A tryptophan on a helix is the most distinctive residue of this site on a bacterial protein-tyrosine-phosphatase, with loops rich in charged residues nearby. The binder is a nanobody of 126 residues. All structures and all effects on binding described here are computer predictions, with no experiment behind them.

Target sequence: MSAPIRILAICVHNSARSQMAEWYLNQFGEGRLAVESAGLEPGVINPLVIEVMREEGVDLSGKPTNGVFDFYRQGRLYDYVLTVCTAEQEARCPLFPGVVRRLHWDLEDPSRVTGSHEEKLEKVRRIRDDIRERAQTLAASLLAGKAAGRVQADAEKAPL

Starting nanobody: QVQLQESGGGLVQAGGSLRLSCAASGGTYRLDAMAWFRQAPGKAREFAAGIRILGGKTDYEDSVKGRFTISRDNAKNTMYLQMNSLKPEDTAVYYCAAMEYGKPRSISDEDNYKYWGKGTQVTVSS

Modelled complex:
Amino acid sequence: MSAPIRILAICVHNSARSQMAEWYLNQFGEGRLAVESAGLEPGVINPLVIEVMREEGVDLSGKPTNGVFDFYRQGRLYDYVLTVCTAEQEARCPLFPGVVRRLHWDLEDPSRVTGSHEEKLEKVRRIRDDIRERAQTLAASLLAGKAAGRVQADAEKAPL
Amino acid sequence: QVQLQESGGGLVQAGGSLRLSCAASGGTYRLDAMAWFRQAPGKAREFAAGIRILGGKTDYEDSVKGRFTISRDNAKNTMYLQMNSLKPEDTAVYYCAAMEYGKPRSISDEDNYKYWGKGTQVTVSS
């Protein structure tokens, strides 16, 4: 009946936080969210992110990163844009037409964690778990709003 | 290109058990669910059991509920079907299948599955 809600998750390199956000939102969306991710300067997926996401049952190795400017030039359309970069970097993002609301998650950067390998993994797990919880809450809010006909109001009230 | 490889089939007497395995490789980040379908000689292929990747929610065809258990080892990208109390009517080729995420789709509808293994024979003798 209804078309899925379209979401673009954006970070700088599309190597960590936006990749995890994309996967969790798609899973929690139960086919009613259509989520993609891209970066301002697309890079290579962070090996620690690959490792912690395997714990969740997904192998991100070999998944491409995408350029946000490429998606813009292709004319892709989104209902929501979710950013995980700084406000300064966010200002570099193209303005996609038709966006209902821009969302921002203030997330620790997995590429900057320090320590032994095990200490880094634990820190990245905490970031992953934070993203999972936020994705679950956002998906539930968007789907409940869609069912009740209050998509804009519910999305604006989504936690963080 | 997701690839699926089944193993663990064979001949077993009624009342016995088998464990099927399905190893997934390539592009598996696209997957939402995995399932076992089976096709008895001269019959249509039918859903047996399925499992969602996130959260591991399972679903079973009524005729196998309580006898079959589907599970997944996340670290190995491998799905299992533990088949207990096997009956001659369980004789079939068992196919592993995988579904990409996207549109809302039933886990039990074979038309929703994009990737298929070549199948493994299970024969239950009386």
């Amino acid at each position: 009946m209804s078309a899925p809600i379209r979401i673009l998750a954006i970070c700088v390199h599309n190597s960590a936080r936006s990749q995890m956000a994309e996967w969790y939102l798609n899973q929690f969306g139960e086919g009613r969210l259509a989520v993609e991710s891209a970066g301002l300067e697309p890079g290579v997926i962070n090996p620690l992110v690959i490792e912690v996401m395997r714990e969740e049952g997904v192998d991100l190795s070999g998944k491409p990163t995408n350029g946000v400017f490429d998606f813009y030039r292709q004319g892709r359309l989104y209902d929501y844009v979710l950013t995980v970069c700084t406000a300064e970097q966010e200002a570099r993002c193209p303005l996609f037409p038709g966006v209902v609301r821009r969302l921002h998650w203030d997330l620790e950067d997995p590429s900057r964690v320090t320590g032994s390998h095990e200490e880094k993994l634990e820190k990245v797990r905490r970031i992953r778990d934070d993203i999972r919880e936020r994705a679950q809450t956002l998906a539930a809010s968007l789907l409940a709003g869609k069912a009740a006909g209050r998509v804009q109001a519910d999305a604006e009230k989504a936690p963080l | 290109q997701v690839q699926l490889q089944e193993s663990g089939g064979g001949l077993v007497q009624a009342g016995g058990s088998l464990r099927l395995s399905c190893a997934a490789s390539g592009g598996t980040y696209r997957l939402d669910a995995m399932a076992w379908f089976r096709q008895a000689p001269g019959k249509a292929r039918e859903f047996a059991a399925g499992i969602r990747i996130l959260g591991g929610k399972t679903d079973y065809e009524d005729s196998v509920k309580g006898r079959f258990t589907i599970s997944r080892d996340n670290a190995k990208n491998t799905m299992y079907l533990q088949m207990n109390s096997l009956k001659p009517e369980d004789t079939a080729v068992y196919y592993c299948a995988a579904m990409e995420y996207g549109k809302p789709r039933s886990i039990s509808d074979e038309d929703n599955y994009k990737y298929w293994g070549k199948g493994t024979q299970v024969t239950v003798s009386s």

Numbering runs sequentially along each chain, without an antibody scheme. That tryptophan is the target's W23, and its helix also carries E22, Y24, N26, Q27 and F28. The nanobody approaches with its three binding loops, CDR1, CDR2 and CDR3, and part of its framework. Every mutation is in the nanobody, and each design is compared with the baseline, the best design so far.

## Design 1: Y29K+L31Q+P104Y

Q: What happens with Y29K+L31Q+P104Y, which alters CDR1 and CDR3?

A: The modelled interface deteriorates, and the starting design remains the baseline. There, Y29 rests on the target's L60 and K63, L31 makes a backbone hydrogen bond to target Q27, and P104 lies against target G31 and R32. The mutant has no reliable predicted placement, and the loss cannot be traced to any one mutation.

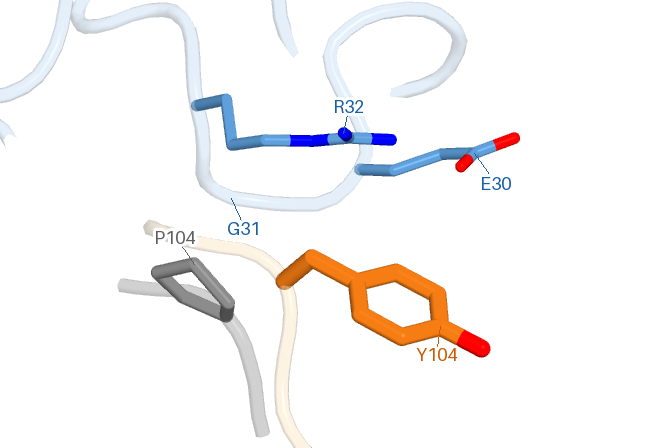
P104Y overlaid on the earlier pose near target E30, G31 and R32, with the old side chain gray, the new one orange and target residues blue. These views use one predicted model apiece and draw its polar contacts as dashes; a bond that most other predictions lack is treated as absent in the text.

## Design 2: L54Y

Q: How does L54Y in CDR2 fare?

A: The modelled interface deteriorates, so the mutation is dropped. L54 nestles against the target's W23, Q27 and F28, whereas the tyrosine version finds no convincing binding position. A rigid ring with a polar tip may fit poorly where leucine meets these aromatic side chains.

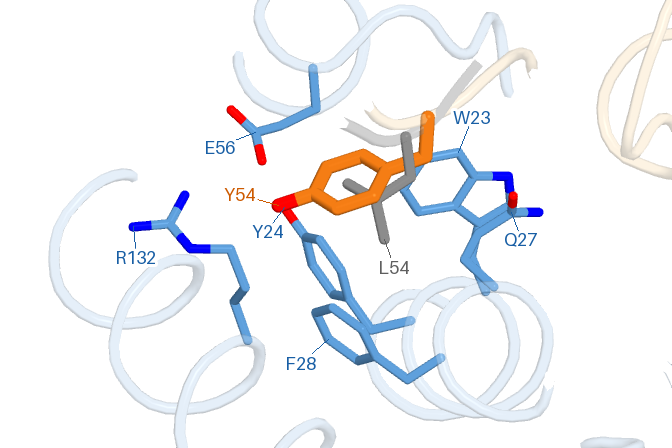
L54Y with target W23, Y24, Q27 and F28.

## Design 3: P104K

Q: What does P104K do in CDR3?

A: It improves the modelled interface and joins the baseline. Proline touches the target's G31 and R32, while lysine leans on target E30. A flexible, positive side chain plausibly suits that acidic neighbor, although no salt bridge appears. The gain comes even though binder I53 loses contact with target W23, and binder N74 with target E56.

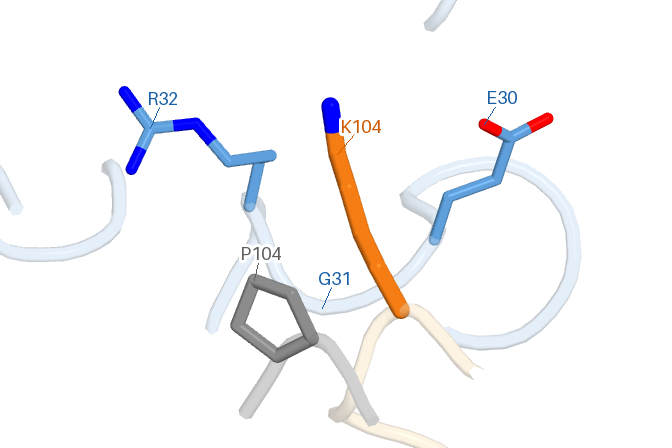
P104K beside target E30, G31 and R32.

## Design 4: Y101W+R105Y

Q: What follows from Y101W+R105Y, both in CDR3?

A: The modelled interface improves, and both mutations are kept. Y101 touches the target's N26, and the broader tryptophan ring reaches W23 as well. Position 105 has no consistent target contact before or after. The extra aromatic packing is a reasonable explanation, but neither mutation is tested alone.

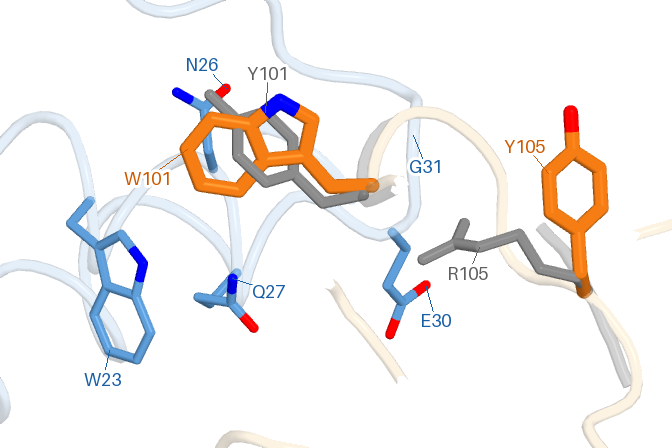
Y101W+R105Y with target W23, N26, Q27, E30 and G31.

## Design 5: Y29S+L54I+G102A

Q: How does Y29S+L54I+G102A, one mutation in each loop, turn out?

A: The modelled interface deteriorates sharply, and the baseline stands. In that baseline, Y29 makes a backbone hydrogen bond to target W23 and rests on K63, L54 holds its place by the helix, and G102 grazes target G31. The mutant cannot be placed with confidence. Losing a ring, moving leucine's branch point or crowding the glycine position could each contribute.

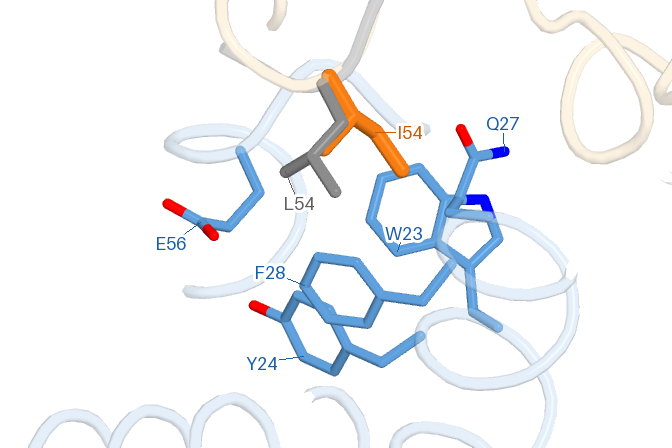
L54I overlaid on the earlier pose, with target W23, Y24, Q27 and F28.

## Design 6: Y29D+D32N+K103Q

Q: What comes of Y29D+D32N+K103Q in CDR1 and CDR3?

A: A large deterioration of the modelled interface rules the set out. No dependable pose remains. Binder D32 only brushes target Q27 in the baseline, and K103 only brushes target E30 and G31. That makes the loss of Y29's ring against target K63 a natural suspect, though an unproven one.

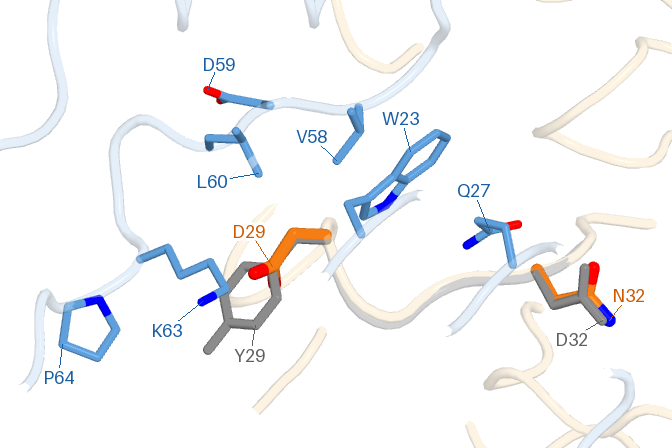
Y29D+D32N overlaid on the earlier pose, with target W23, Q27, L60 and K63.

## Design 7: G102K

Q: What is the effect of G102K alone in CDR3?

A: The modelled interface deteriorates greatly, so glycine stays. G102 hardly touches the target's G31, yet with lysine the nanobody has no trustworthy predicted position. Glycine may allow a close approach, or a backbone bend, that a long side chain prevents.

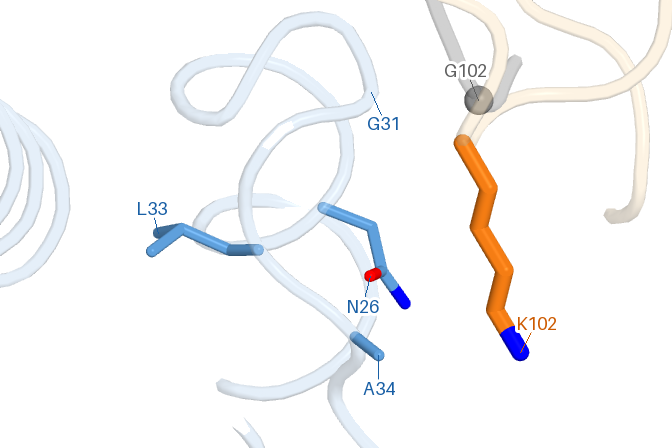
G102K with target N26, G31, L33 and A34.

## Design 8: G102N

Q: And G102N, with a shorter, uncharged side chain?

A: Here too the modelled interface deteriorates steeply, and the baseline is unchanged. The light touch on target G31 gives way to an uncertain placement. Since asparagine fares like lysine, the likely issue is having a side chain here at all, more than its charge.

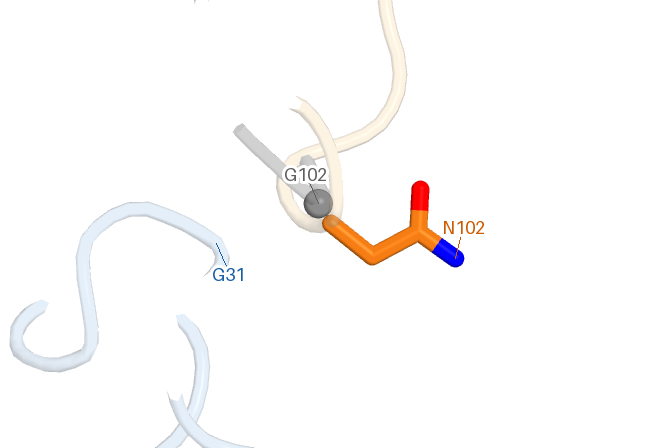
G102N beside target G31.

## Design 9: L54F+K104F

Q: What do the two phenylalanines of L54F+K104F bring?

A: They make the modelled interface deteriorate severely, and neither is kept. L54 sits against target W23, Q27 and F28, while K104 has no lasting contact in the current baseline. The mutant lacks a credible pose. This fits the idea that a ring is awkward at 54, but the second mutation clouds the reading.

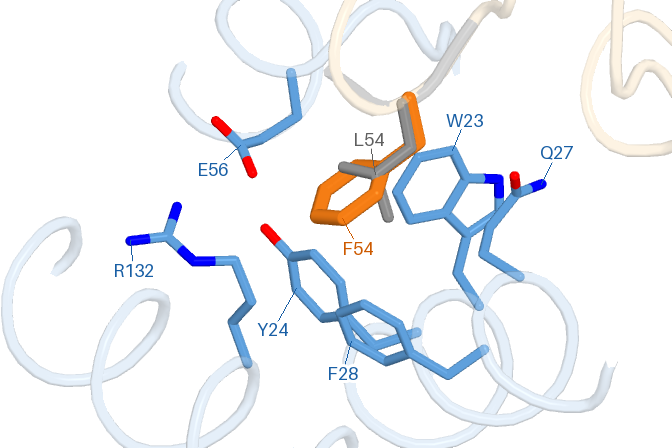
L54F overlaid on the earlier pose, with target W23, Y24, Q27 and F28.

## Design 10: L54T+G102S+K104R

Q: Where does L54T+G102S+K104R lead?

A: The modelled interface deteriorates heavily, and the set is discarded. No binding position is predicted with confidence. Threonine offers less nonpolar surface than leucine to target W23 and F28, and serine adds a side chain near target G31. Either could be responsible, so little is learned about arginine at 104.

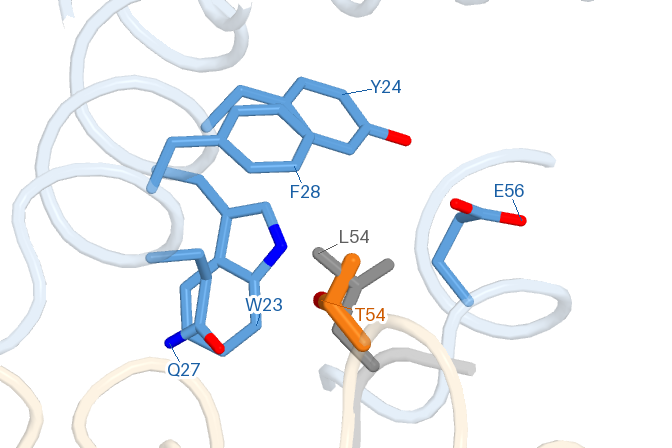
L54T with target W23, Y24, Q27 and F28.

## Design 11: Y29D+L31F

Q: How does CDR1 respond to Y29D+L31F?

A: The modelled interface deteriorates by a wide margin, leaving the baseline in place. Y29's contacts with target W23 and K63, and L31's backbone bond to target Q27, give way to an unreliable pose. A new side chain can disturb even a backbone bond by reshaping its loop, though which mutation matters here is unknown.

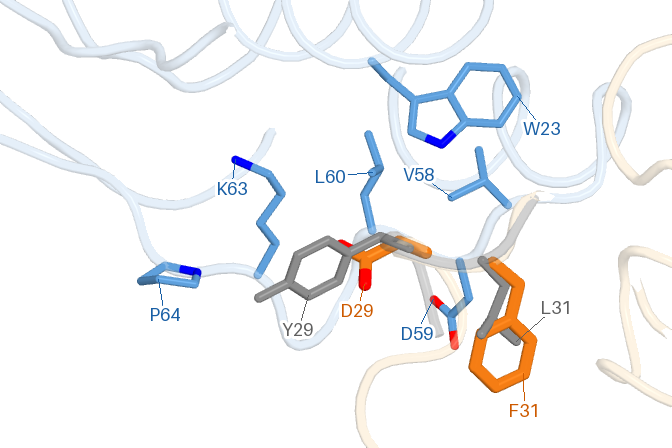
Y29D+L31F overlaid on the earlier pose, with target W23, L60 and K63.

## Design 12: Y29Q+W101R+K103F

Q: What results from Y29Q+W101R+K103F in CDR1 and CDR3?

A: The modelled interface again deteriorates sharply, and nothing carries forward. The design removes two rings, Y29 by target K63 and W101 by target W23 and N26, and adds one where K103 skims target E30 and G31. Its placement is uncertain. Lost aromatic packing is a plausible cause, but the three effects cannot be separated.

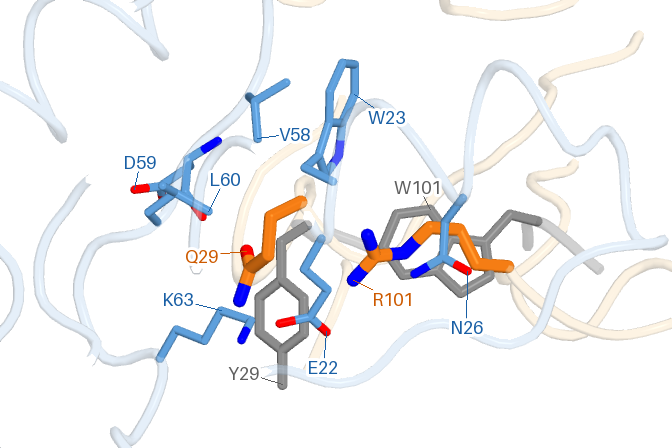
Y29Q+W101R with target E22, W23, N26, L60 and K63.

## Design 13: D32S

Q: What does D32S do in CDR1?

A: The modelled interface improves greatly, and S32 enters the baseline. Both aspartate and serine make only glancing contact with the target's Q27, so the contacts do not explain the gain. A small, neutral residue may be easier to accommodate near a surface carrying acidic E22 and E30. Design 6 also removes this charge, but its other mutations could mask any benefit.

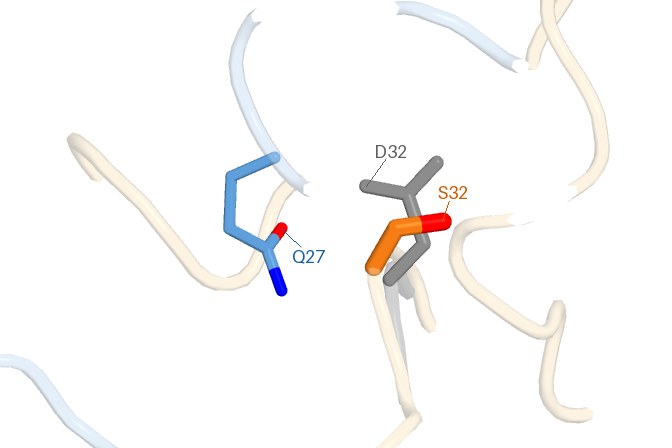
D32S beside target Q27.

## Design 14: L54Y

Q: How does L54Y behave in the current baseline?

A: The modelled interface deteriorates markedly, and leucine is retained. L54 now touches the target's Y24 as well as W23, Q27 and F28, while tyrosine again yields no convincing pose. The same direction in two backgrounds suggests that this patch suits leucine's size and shape.

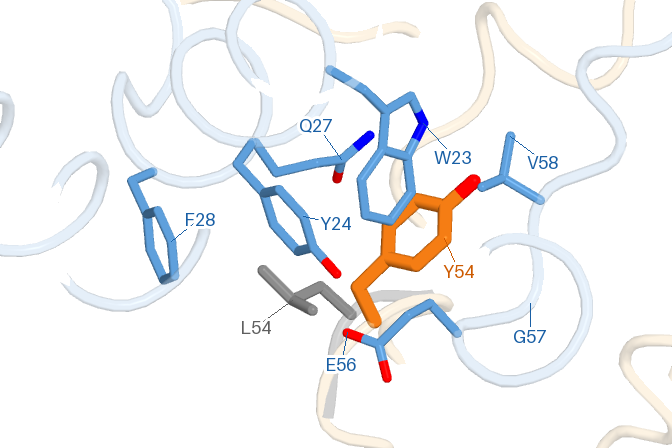
L54Y overlaid on the earlier pose, with target W23, Y24, Q27 and F28.

## Design 15: K57R+E100D+K104R

Q: What happens with K57R+E100D+K104R, which preserves each charge in CDR2 and CDR3?

A: The modelled interface improves, and all three join the baseline. Binder positions 57 and 100 have no consistent target contact either way. R104 lies against the target's G31 and R32, although, like the lysine, it puts a positive charge near R32.

Elsewhere, binder R52 gains a salt bridge to target E30, W101 reaches target E22, and Y105 forms a backbone-to-backbone hydrogen bond with E30. The loops may be settling more closely, but no single mutation can take the credit.

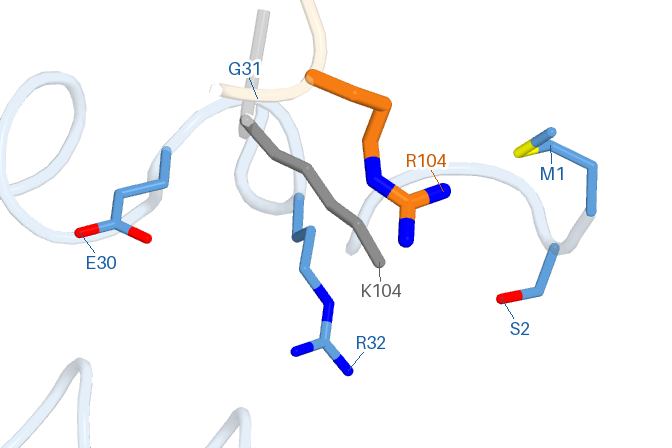
K104R with target E30, G31 and R32.

## Design 16: I53L

Q: What does I53L, a swap between isomers in CDR2, produce?

A: It produces a large deterioration of the modelled interface, so isoleucine stays. I53 rests on the target's W23, whereas leucine merely brushes target E56 and G57. Binder R52 also loses its salt bridge to E30, and W101 loses a backbone hydrogen bond with target G31. Moving one methyl group seems enough to unsettle contacts in two loops.

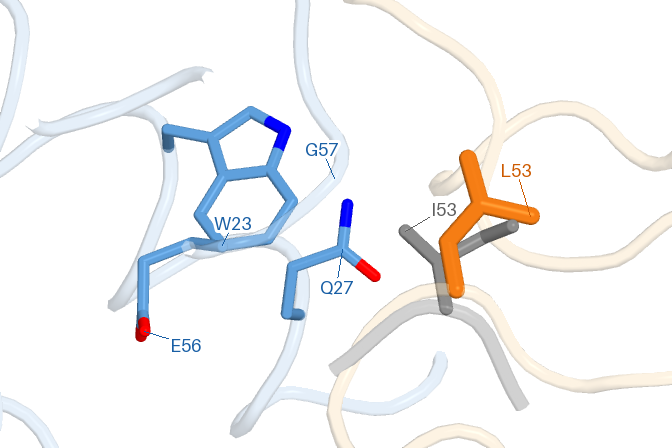
I53L with target W23, Q27, E56 and G57.

## Design 17: R104F

Q: How does R104F in CDR3 fare?

A: The modelled interface deteriorates, and arginine is kept. Phenylalanine leans on target E30 instead of G31 and R32, and binder Y105 loses its backbone bond to E30. Removing the like charge near target R32 apparently does not make up for those losses.

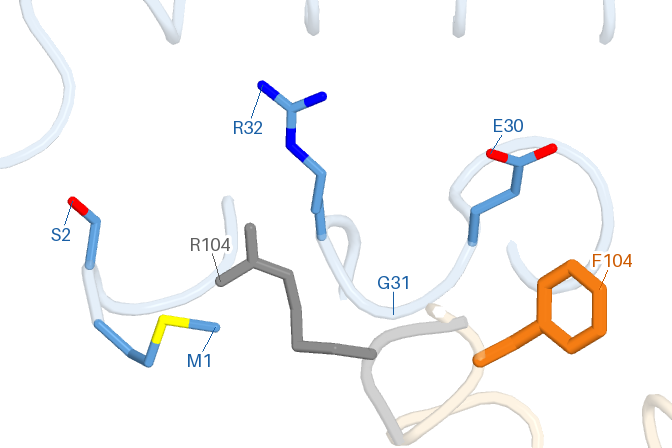
R104F with target E30, G31 and R32.

## What this target wants

The best design overall is design 15, carrying D32S+K57R+E100D+Y101W+P104R+R105Y. Its modelled interface is confidently placed and greatly improved over the start.

Final nanobody: QVQLQESGGGLVQAGGSLRLSCAASGGTYRLSAMAWFRQAPGKAREFAAGIRILGGRTDYEDSVKGRFTISRDNAKNTMYLQMNSLKPEDTAVYYCAAMDWGKRYSISDEDNYKYWGKGTQVTVSS

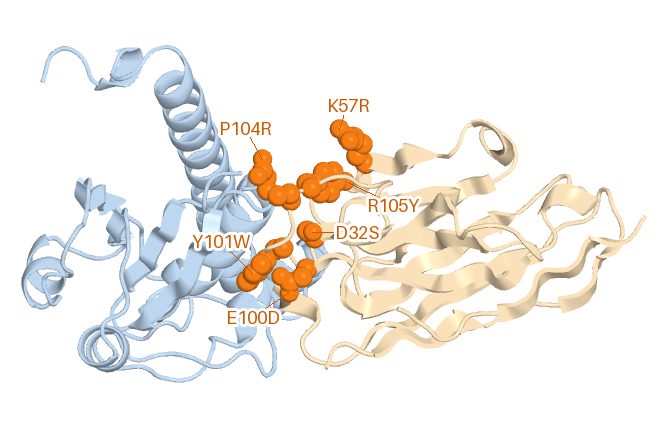
The whole final complex, with the target pale blue, the nanobody pale orange and side chains that differ from the start as orange spheres.

The predictions favor nonpolar packing around the target's W23: isoleucine at binder position 53, leucine at 54 and tryptophan at 101, though that last residue arrives in a pair. They also favor keeping Y29 against target K63 and L31 with its backbone bond to Q27, but these two are only ever mutated alongside others. Framework residues R72 and N74 meet target G57 and go untested.

At the target's loop from E30 to R32, the favored arrangement has binder R52 forming a salt bridge to E30, Y105 bonding to its backbone, and a long, positive side chain at 104. Two binder positions with hardly any contact also matter, with serine preferred to aspartate at 32 and glycine preferred at 102.

The changes the predictions disfavor most clearly are tyrosine at 54, leucine at 53, added side chains at 102 and phenylalanine in place of R104.